# Swapping residues in a minibinder against a Streptomyces DUF6197 protein

The starting design is a 63-residue, three-helix minibinder that lays its second helix against the target, a DUF6197 family protein from Streptomyces.

Starting design: SEEELEEYAKKILEEKLKEKGYKVPEIKFNMFAEEVLDRFLHNPNADIYDIIDEVIDEHLGKQ

Target: MNEKNLPDRVARDFVHDVEVYVTGMSPPPAGDPMRTVPPLVEEAHELALIRHGKEWLAWGSSGMPLTGEQIAGHVETAAQVLHADGWNPSDTAQRGIRDALVSAEILEGQRFTQDTRWVIEHILNLLIRASTGAPSAFYETWDMHPSRTVGEVYTILAAAAAYARRYGLADAAQPRA

In silico complex, binder last:
Amino acid sequence: MNEKNLPDRVARDFVHDVEVYVTGMSPPPAGDPMRTVPPLVEEAHELALIRHGKEWLAWGSSGMPLTGEQIAGHVETAAQVLHADGWNPSDTAQRGIRDALVSAEILEGQRFTQDTRWVIEHILNLLIRASTGAPSAFYETWDMHPSRTVGEVYTILAAAAAYARRYGLADAAQPRA
Amino acid sequence: SEEELEEYAKKILEEKLKEKGYKVPEIKFNMFAEEVLDRFLHNPNADIYDIIDEVIDEHLGKQ
């Protein structure tokens, strides 16, 4: 595991915050009401608001409209691919995060596309920036870092799905009178 | 400086988008520019012109 310094402490807090969020997706057990959206997801969103405004999740790279559930589904399917095939981001194994996202596009190509992947890549970079304090992040480099663990990978993917559901657009059952 | 590099990347991206006839809303332009800069900063041996071409071709070049 990592040495004890500021980046390592932030990484442990990030994993803990996401684990709290995941366990809180159901109603919390009676008696402890103070489970909230992980601070890191909220911080990533604040970074996004500064650079991109509120509606950046609404459209993919080609201009196709997207929903939060569509984006989250893509992330979760990628996590299932990594679980089934095993995470190994090396150049020879090519079973990293990007590879899993592309595999999900192959599995469900009408729902999951490079439009949804593009948005997911930006979410992942925001989460990494929020967790490290760095002004720039590239999730593929993060994924390949020698200290990276599969637990961190599943945690950041869960956080990205949570981000998309919280801040993405609702499904298309939207028009009203 | 990083500000100068960001503005340089945006200038090239804008010129290449115009050259290829793409009209891109400001939000998406800024997201493409951020993607270009992030990839360049994390891949120091890469040519920024190649990164920009890859970003454009990957996301807009399908016709």

Binder Met31 and Phe32 sit on an aromatic patch around target Trp118, and binder His42 reaches the target loop at Ser136 to Phe138. Binder Glu6, Glu34 and Glu58 pair with target arginines. All structures, gains, losses and ties described here are computed rather than measured.

## 1. p.Glu35Arg

Binder Glu35, in helix 2, hydrogen-bonds to target Trp118 near the like-charged Glu121. The variant's affinity is estimated to be far lower than the starting design's. No reliable pose emerges, so contacts cannot explain why a seemingly complementary charge fails.

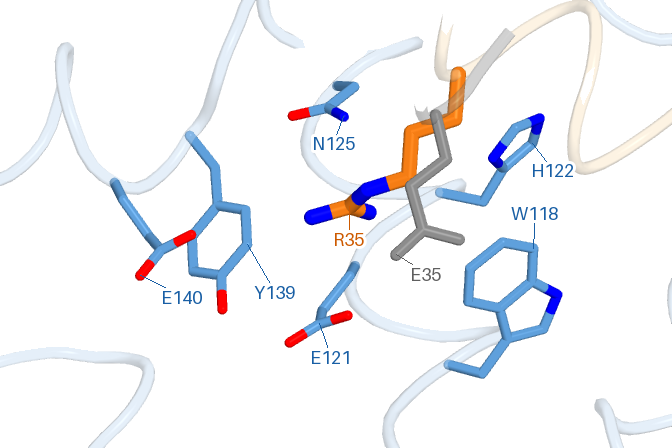
p.Glu35Arg (old side chain gray, new orange) with target residues in blue, including Trp118, Glu121 and His122. The close-ups each come from a single predicted structure, whose polar contacts are dashed; the text counts only contacts that most of the models share.

## 2. p.Glu34Phe + p.Leu60Ile

Binder Glu34 forms salt bridges with target Arg51 and Arg129 and hydrogen-bonds to His52; binder Leu60, in helix 3, grazes target Ser61. In the prediction, the pair appears to compromise binding. Phe34 rests on target Arg51 and His52, and Ile60 makes no lasting contact. Packing probably cannot replace the charge pairing.

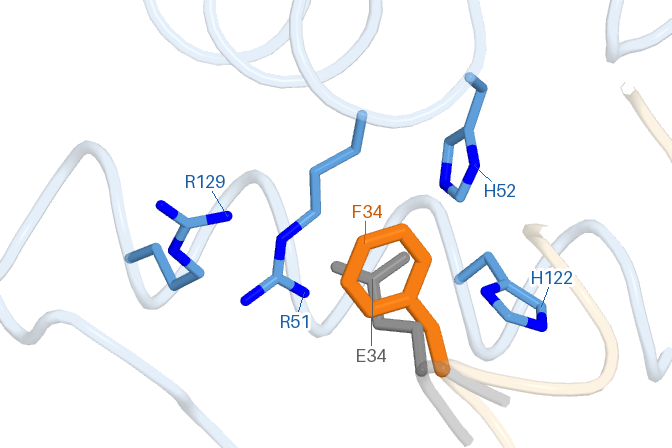
p.Glu34Phe with target Arg51, His52, His122 and Arg129.

## 3. p.Lys28Pro + p.Phe32Arg

Binder Lys28 and Phe32 both lean on target Trp118, and Phe32 also meets Ser61. Against the starting design, predicted binding is far weaker. The binder cannot be placed with confidence. Proline may distort helix 2, or arginine may suit the aromatic patch poorly.

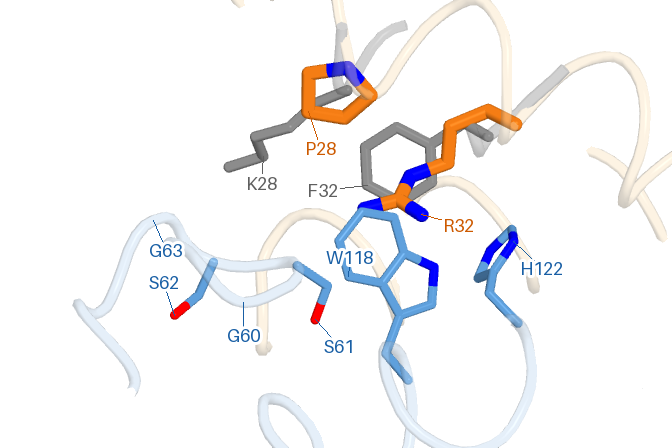
p.Lys28Pro + p.Phe32Arg overlaid on the earlier pose, near target Ser61, Trp118 and His122.

## 4. p.Glu34His

Binder Glu34 again starts out engaging target Arg51, Arg129 and His52. What this swap does is reduce predicted binding. His34 packs against target Arg51 and His52 and hydrogen-bonds to the Arg51 backbone, but a largely neutral ring is likely a poor substitute for an acid between arginines.

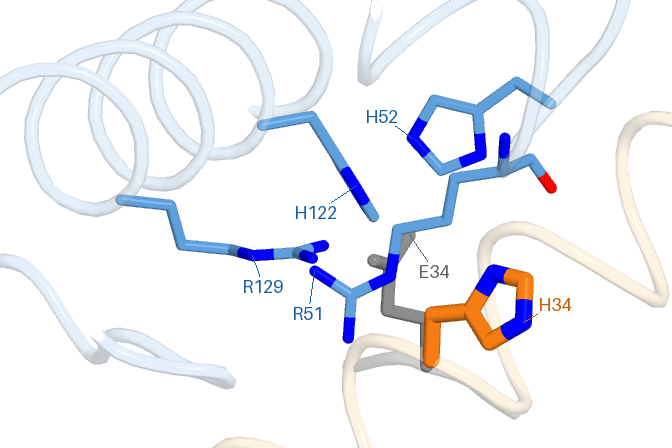
p.Glu34His beside target Arg51, His52, His122 and Arg129.

## 5. p.Lys28His + p.Asp47Ser

Binder Lys28 touches target Trp118, while binder loop residue Asp47 has no stable partner. With both swaps in place, the binder is expected to hold the target more tightly, and this becomes the best design so far. His28 spreads across target Trp59, Ser61 and Trp118, while Ser47 stays free. Ring packing is the likelier cause, though neither swap is tested alone.

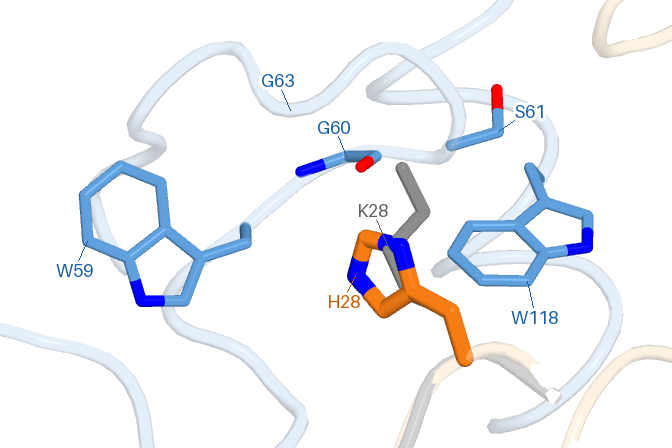
p.Lys28His, with the old binder overlaid, near target Trp59, Ser61 and Trp118.

## 6. p.Met31Tyr + p.Phe32Arg + p.Glu34Tyr + p.Glu58Gln

Binder Met31 nestles among target His52, Trp56, Trp118 and His122, next to binder Phe32 on Trp118. Binder Glu34 pairs with target Arg51 and Arg129, and Glu58 with Arg98 and Arg117. The binder bearing these swaps is predicted to fall far short of the best design so far. It has no dependable pose, plausibly because hydrophobic packing and salt bridges are disturbed together.

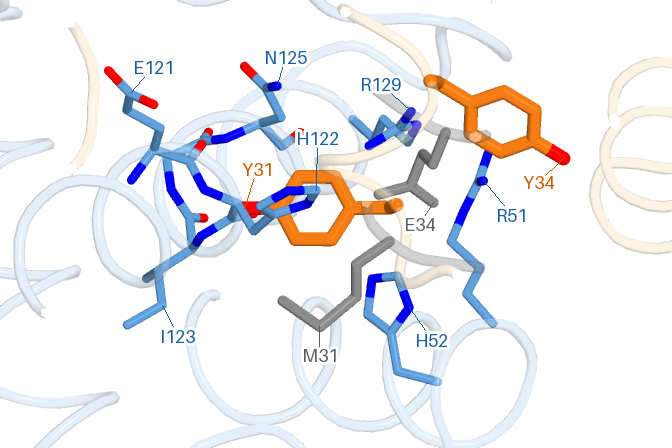
p.Met31Tyr + p.Glu34Tyr overlaid on the earlier pose, near target Arg51, His52, His122 and Arg129.

## 7. p.Glu2Ala + p.Phe32Met + p.Glu34Asp + p.Pro44Lys

Binder Glu2 touches target Pro135, Phe32 covers target Ser61 and Trp118, Glu34 bridges its arginines, and loop residue Pro44 is free. Affinity is estimated to be lower than that of the best design so far. The pose shifts: Met32 keeps only target Trp118, Asp34 only target His52, and Ala2 and Lys44 hold nothing. Binder Glu58 also loses its salt bridges. Aspartate may be too short at 34, but the causes are entangled.

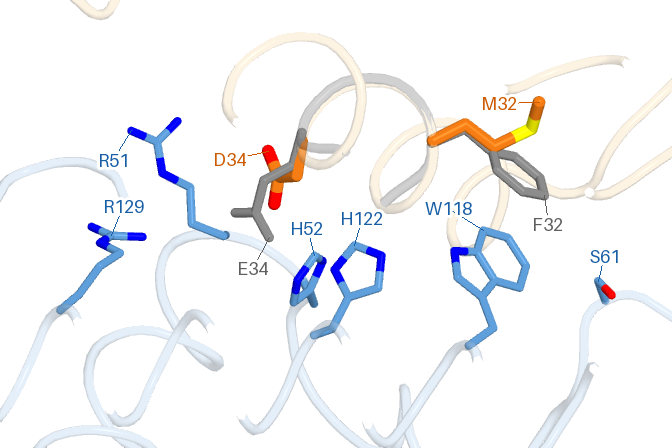
p.Phe32Met + p.Glu34Asp with target Arg51, His52, Ser61 and Trp118.

## 8. p.His42Asn

Binder His42, late in helix 2, hydrogen-bonds to target Ser136 and lies against Ala137 and Phe138. As modelled, the swap appears to compromise binding severely. No trustworthy pose results; the smaller amide may cover this loop less well than a ring.

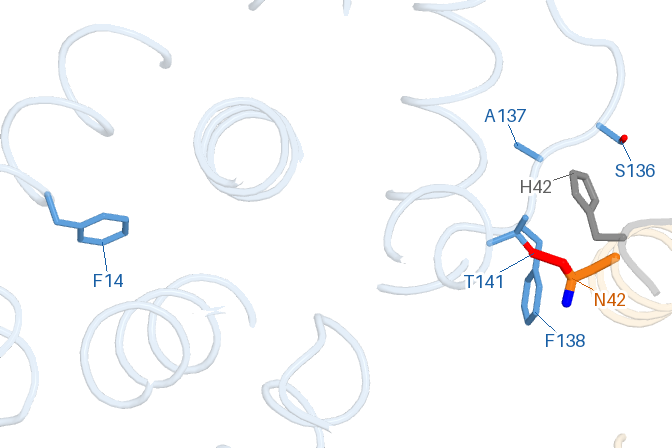
p.His42Asn near target Ser136, Ala137, Phe138 and Thr141.

## 9. p.Met31His + p.Phe32Leu

Binder Met31 and Phe32 share the patch around target Trp118. Versus the best design so far, computed binding is much weaker. Placement is uncertain. The patch may need flexible, nonpolar methionine, the broad phenyl ring, or both.

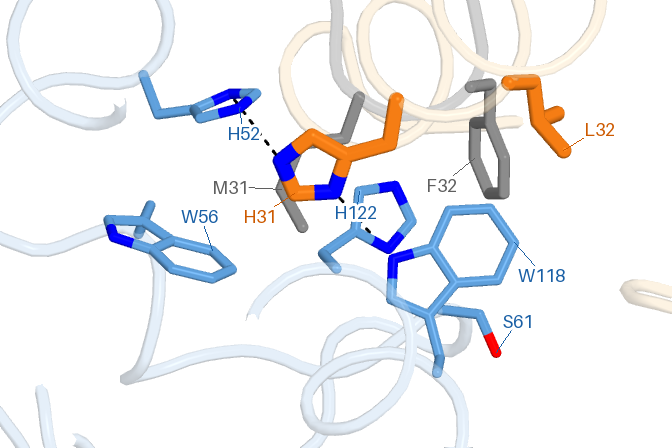
p.Met31His + p.Phe32Leu among target His52, Trp56, Trp118 and His122.

## 10. p.Glu35Asp + p.His42Asn + p.Tyr49Glu + p.His59Tyr

Binder Glu35 hydrogen-bonds to target Trp118, and His42 to target Ser136. In helix 3, Tyr49 is free and His59 touches target Ser61 and Trp118. What these swaps do together is boost predicted binding, and all four are carried forward.

Tyr59 keeps the old partners, adds packing with target Gln114, Arg117 and Glu121, hydrogen-bonds to Glu121 and makes a backbone hydrogen bond with Ser61. Asn42 retains the Ser136 bond, Asp35 stays near Glu121, and Glu49 remains free. Since Asn42 alone fared badly, the other swaps probably compensate for it.

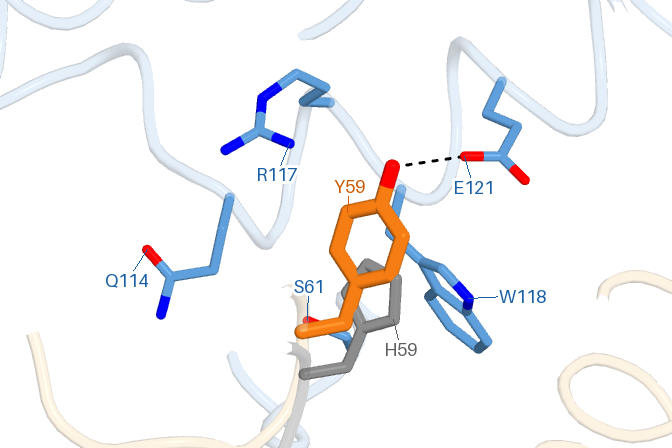
p.His59Tyr with target Ser61, Gln114, Arg117, Trp118 and Glu121.

## 11. p.Pro25Met

Binder Pro25 sits in a loop without a lasting target contact. With methionine there, the binder is expected to bind more loosely. Met25 only brushes target Trp59, which does not explain the loss; proline's rigidity may support the loop.

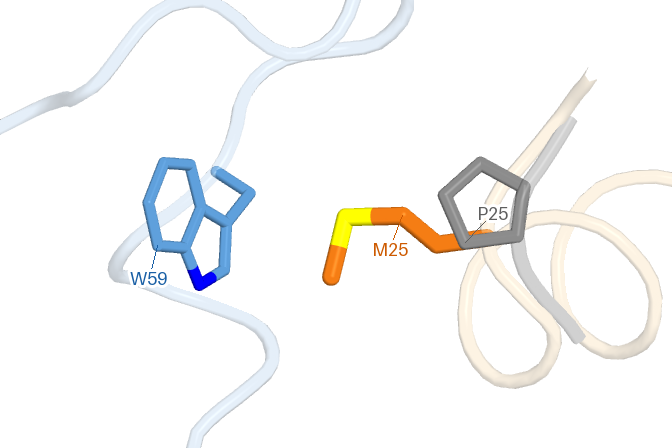
p.Pro25Met beside target Trp59.

## 12. p.Asn42His

Binder Asn42 hydrogen-bonds to target Ser136 and touches Ala137, Phe138 and Thr141. The binder bearing histidine again is predicted to outperform the best design so far, and replaces it. His42 keeps those contacts and adds target Val18 and a hydrogen bond to the Ser136 backbone. The ring seems to fill this site better, in line with variant 8.

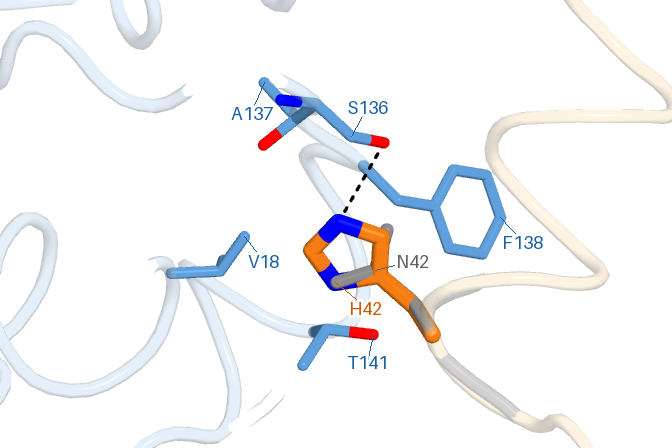
p.Asn42His, with the old binder overlaid, near target Val18, Ser136, Phe138 and Thr141.

## 13. p.Glu54Lys

Binder Glu54, in helix 3, has no regular target partner. The variant's affinity is estimated to be close to that of the best design so far, and the swap is not kept. Lys54 is also unengaged, which may explain the tolerance, although binder Glu34 and Asp35 lose hydrogen bonds.

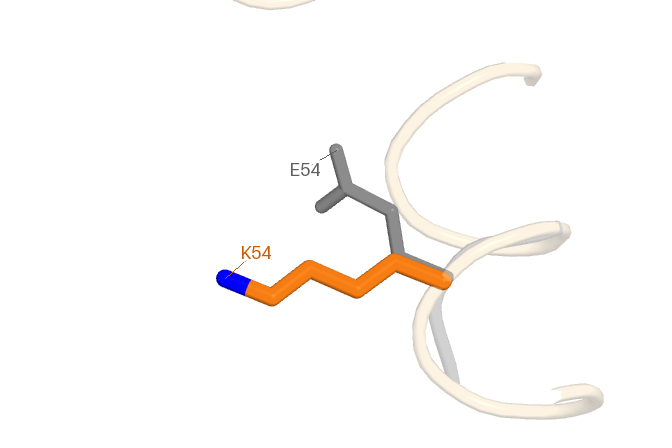
p.Glu54Lys, with no target residue near enough to draw.

## 14. p.Leu5Ala + p.Phe32Gln + p.Asp35Met + p.Leu41Arg

Binder Leu5, Phe32 and Leu41 rest on target Leu6, Trp118 and Phe14 respectively, and Asp35 now hydrogen-bonds to target Trp118 and His122. In the prediction, this set appears to damage binding badly. No pose is convincing. Nonpolar contacts and polar bonds probably both suffer, so no single swap can be blamed.

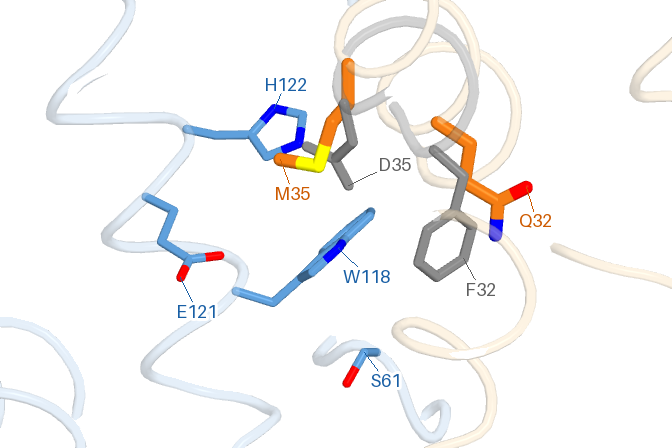
p.Phe32Gln + p.Asp35Met with target Ser61, Trp118, Glu121 and His122.

## 15. p.His42Asp

Binder His42 contacts target Val18, Ser136 to Phe138, and Thr141. Against the best design so far, predicted binding is far weaker. Asp42 touches target Phe138 and hydrogen-bonds to Thr141 but abandons the rest, and binder Asp38 loses its salt bridge to target Arg129. Again, a short side chain seems unable to replace the ring.

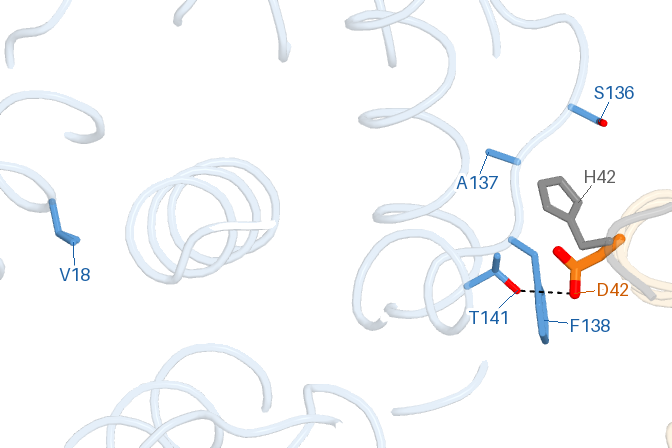
p.His42Asp near target Val18, Ser136, Phe138 and Thr141.

## 16. p.Asp35Glu

Binder Asp35 hydrogen-bonds to target Trp118 and His122. What restoring glutamate does is sharply reduce modelled binding. Both bonds vanish, the like charge of target Glu121 remains close, and binder His42 loses some contact with target Ser136. The extra methylene probably misplaces the carboxylate, suggesting that Asp35 contributes to the gain in variant 10.

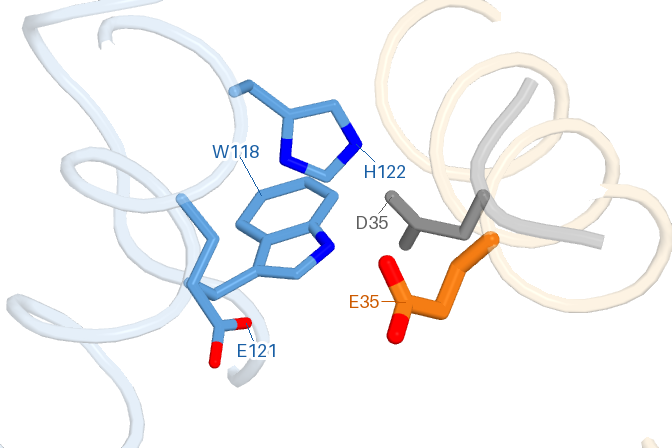
p.Asp35Glu beside target Trp118, Glu121 and His122.

## 17. p.His28Trp

Binder His28 lies against target Trp59 and Trp118. Once tryptophan takes its place, the binder is expected to bind far more loosely. It finds no well-defined pose, perhaps because the double ring is too bulky here.

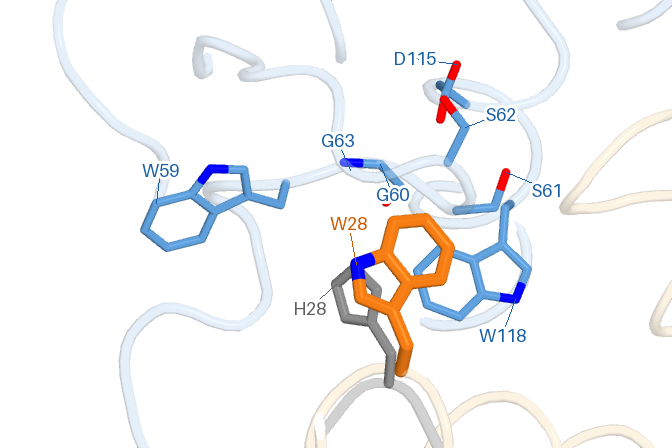
p.His28Trp overlaid on the earlier pose, near target Trp59, Ser61 and Trp118.

## 18. p.Ile27His + p.Met31Asn + p.Asp35Met + p.Asp38Met

Binder Ile27 skims target His52, Lys54 and Trp56, and Met31 fills the aromatic patch. Binder Asp35 bonds to target Trp118 and His122, and Asp38 to target Arg129 and Ser136. The binder bearing these swaps is predicted to greatly underperform the best design so far. Its placement is unresolved, plausibly because the polar and nonpolar pattern of helix 2 is inverted.

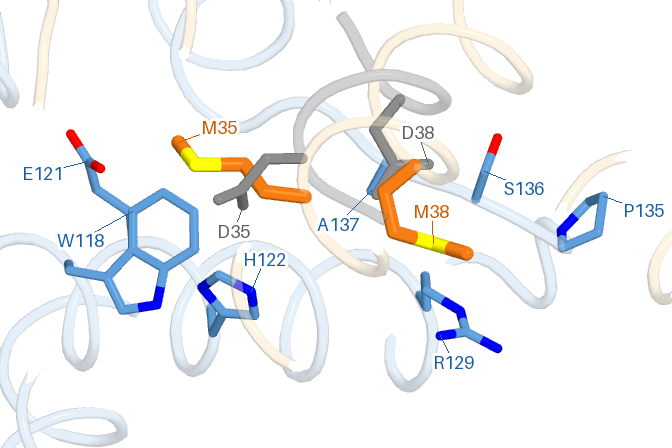
p.Asp35Met + p.Asp38Met with target Trp118, His122, Arg129 and Ser136.

## 19. p.Asp38Glu

Binder Asp38 pairs with target Arg129, hydrogen-bonds to Ser136 and touches Ala137. The variant's affinity is estimated to be lower than that of the best design so far. Glu38 keeps Ala137 but trades the other partners for target Asn125, while binder His42 loosens on Ser136. The longer acid likely overshoots its site.

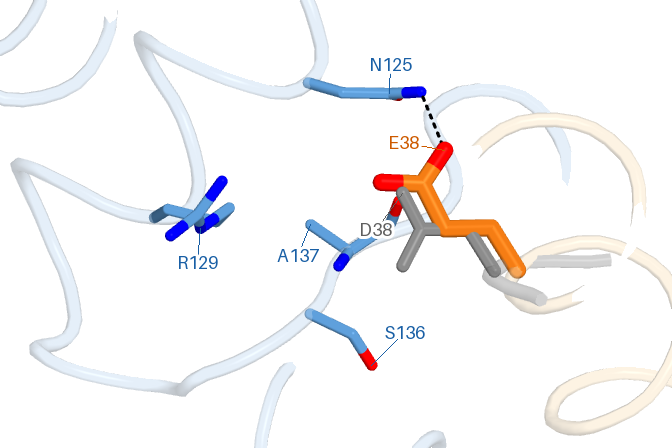
p.Asp38Glu near target Asn125, Arg129, Ser136 and Ala137.

## The final design and what the target wants

The best design overall is variant 12: SEEELEEYAKKILEEKLKEKGYKVPEIHFNMFAEDVLDRFLHNPNASIEDIIDEVIDEYLGKQ

It carries p.Lys28His + p.Glu35Asp + p.Asp47Ser + p.Tyr49Glu + p.His59Tyr. Its interface is confidently modelled, and it is predicted to bind far better than the start.

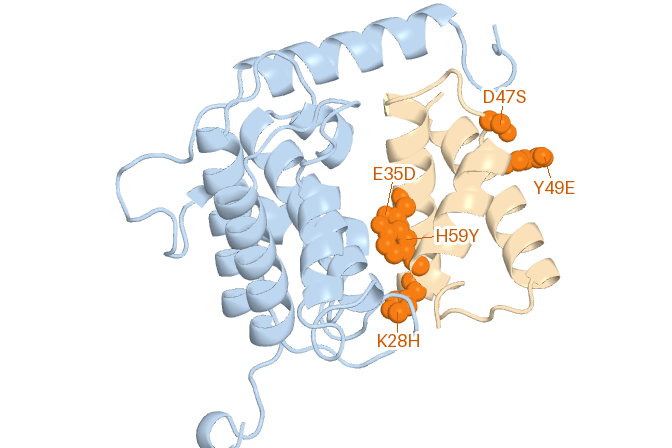
The final complex, with the target pale blue, the binder pale orange and side chains changed from the start as orange spheres.

The predictions favor a binder whose second helix lays Met31 and Phe32 around target Trp118, with a modest ring at 28 and histidine at 42 against the target's Ser136 loop. They also favor acids of particular lengths: glutamate at 34 for target Arg51, aspartate at 35 for target Trp118 and His122, and aspartate at 38 for target Arg129 and Ser136. In helix 3, Glu58 pairs with target Arg98 and Arg117 and Tyr59 reaches target Glu121, though neither is tested alone.

The predictions disfavor replacing the acid at 34 with a ring, lengthening those at 35 and 38, arginine at 35, short polar residues at 42, tryptophan at 28 and methionine in place of Pro25. Every combination that alters Met31 or Phe32 also fares worse, so both are safest kept.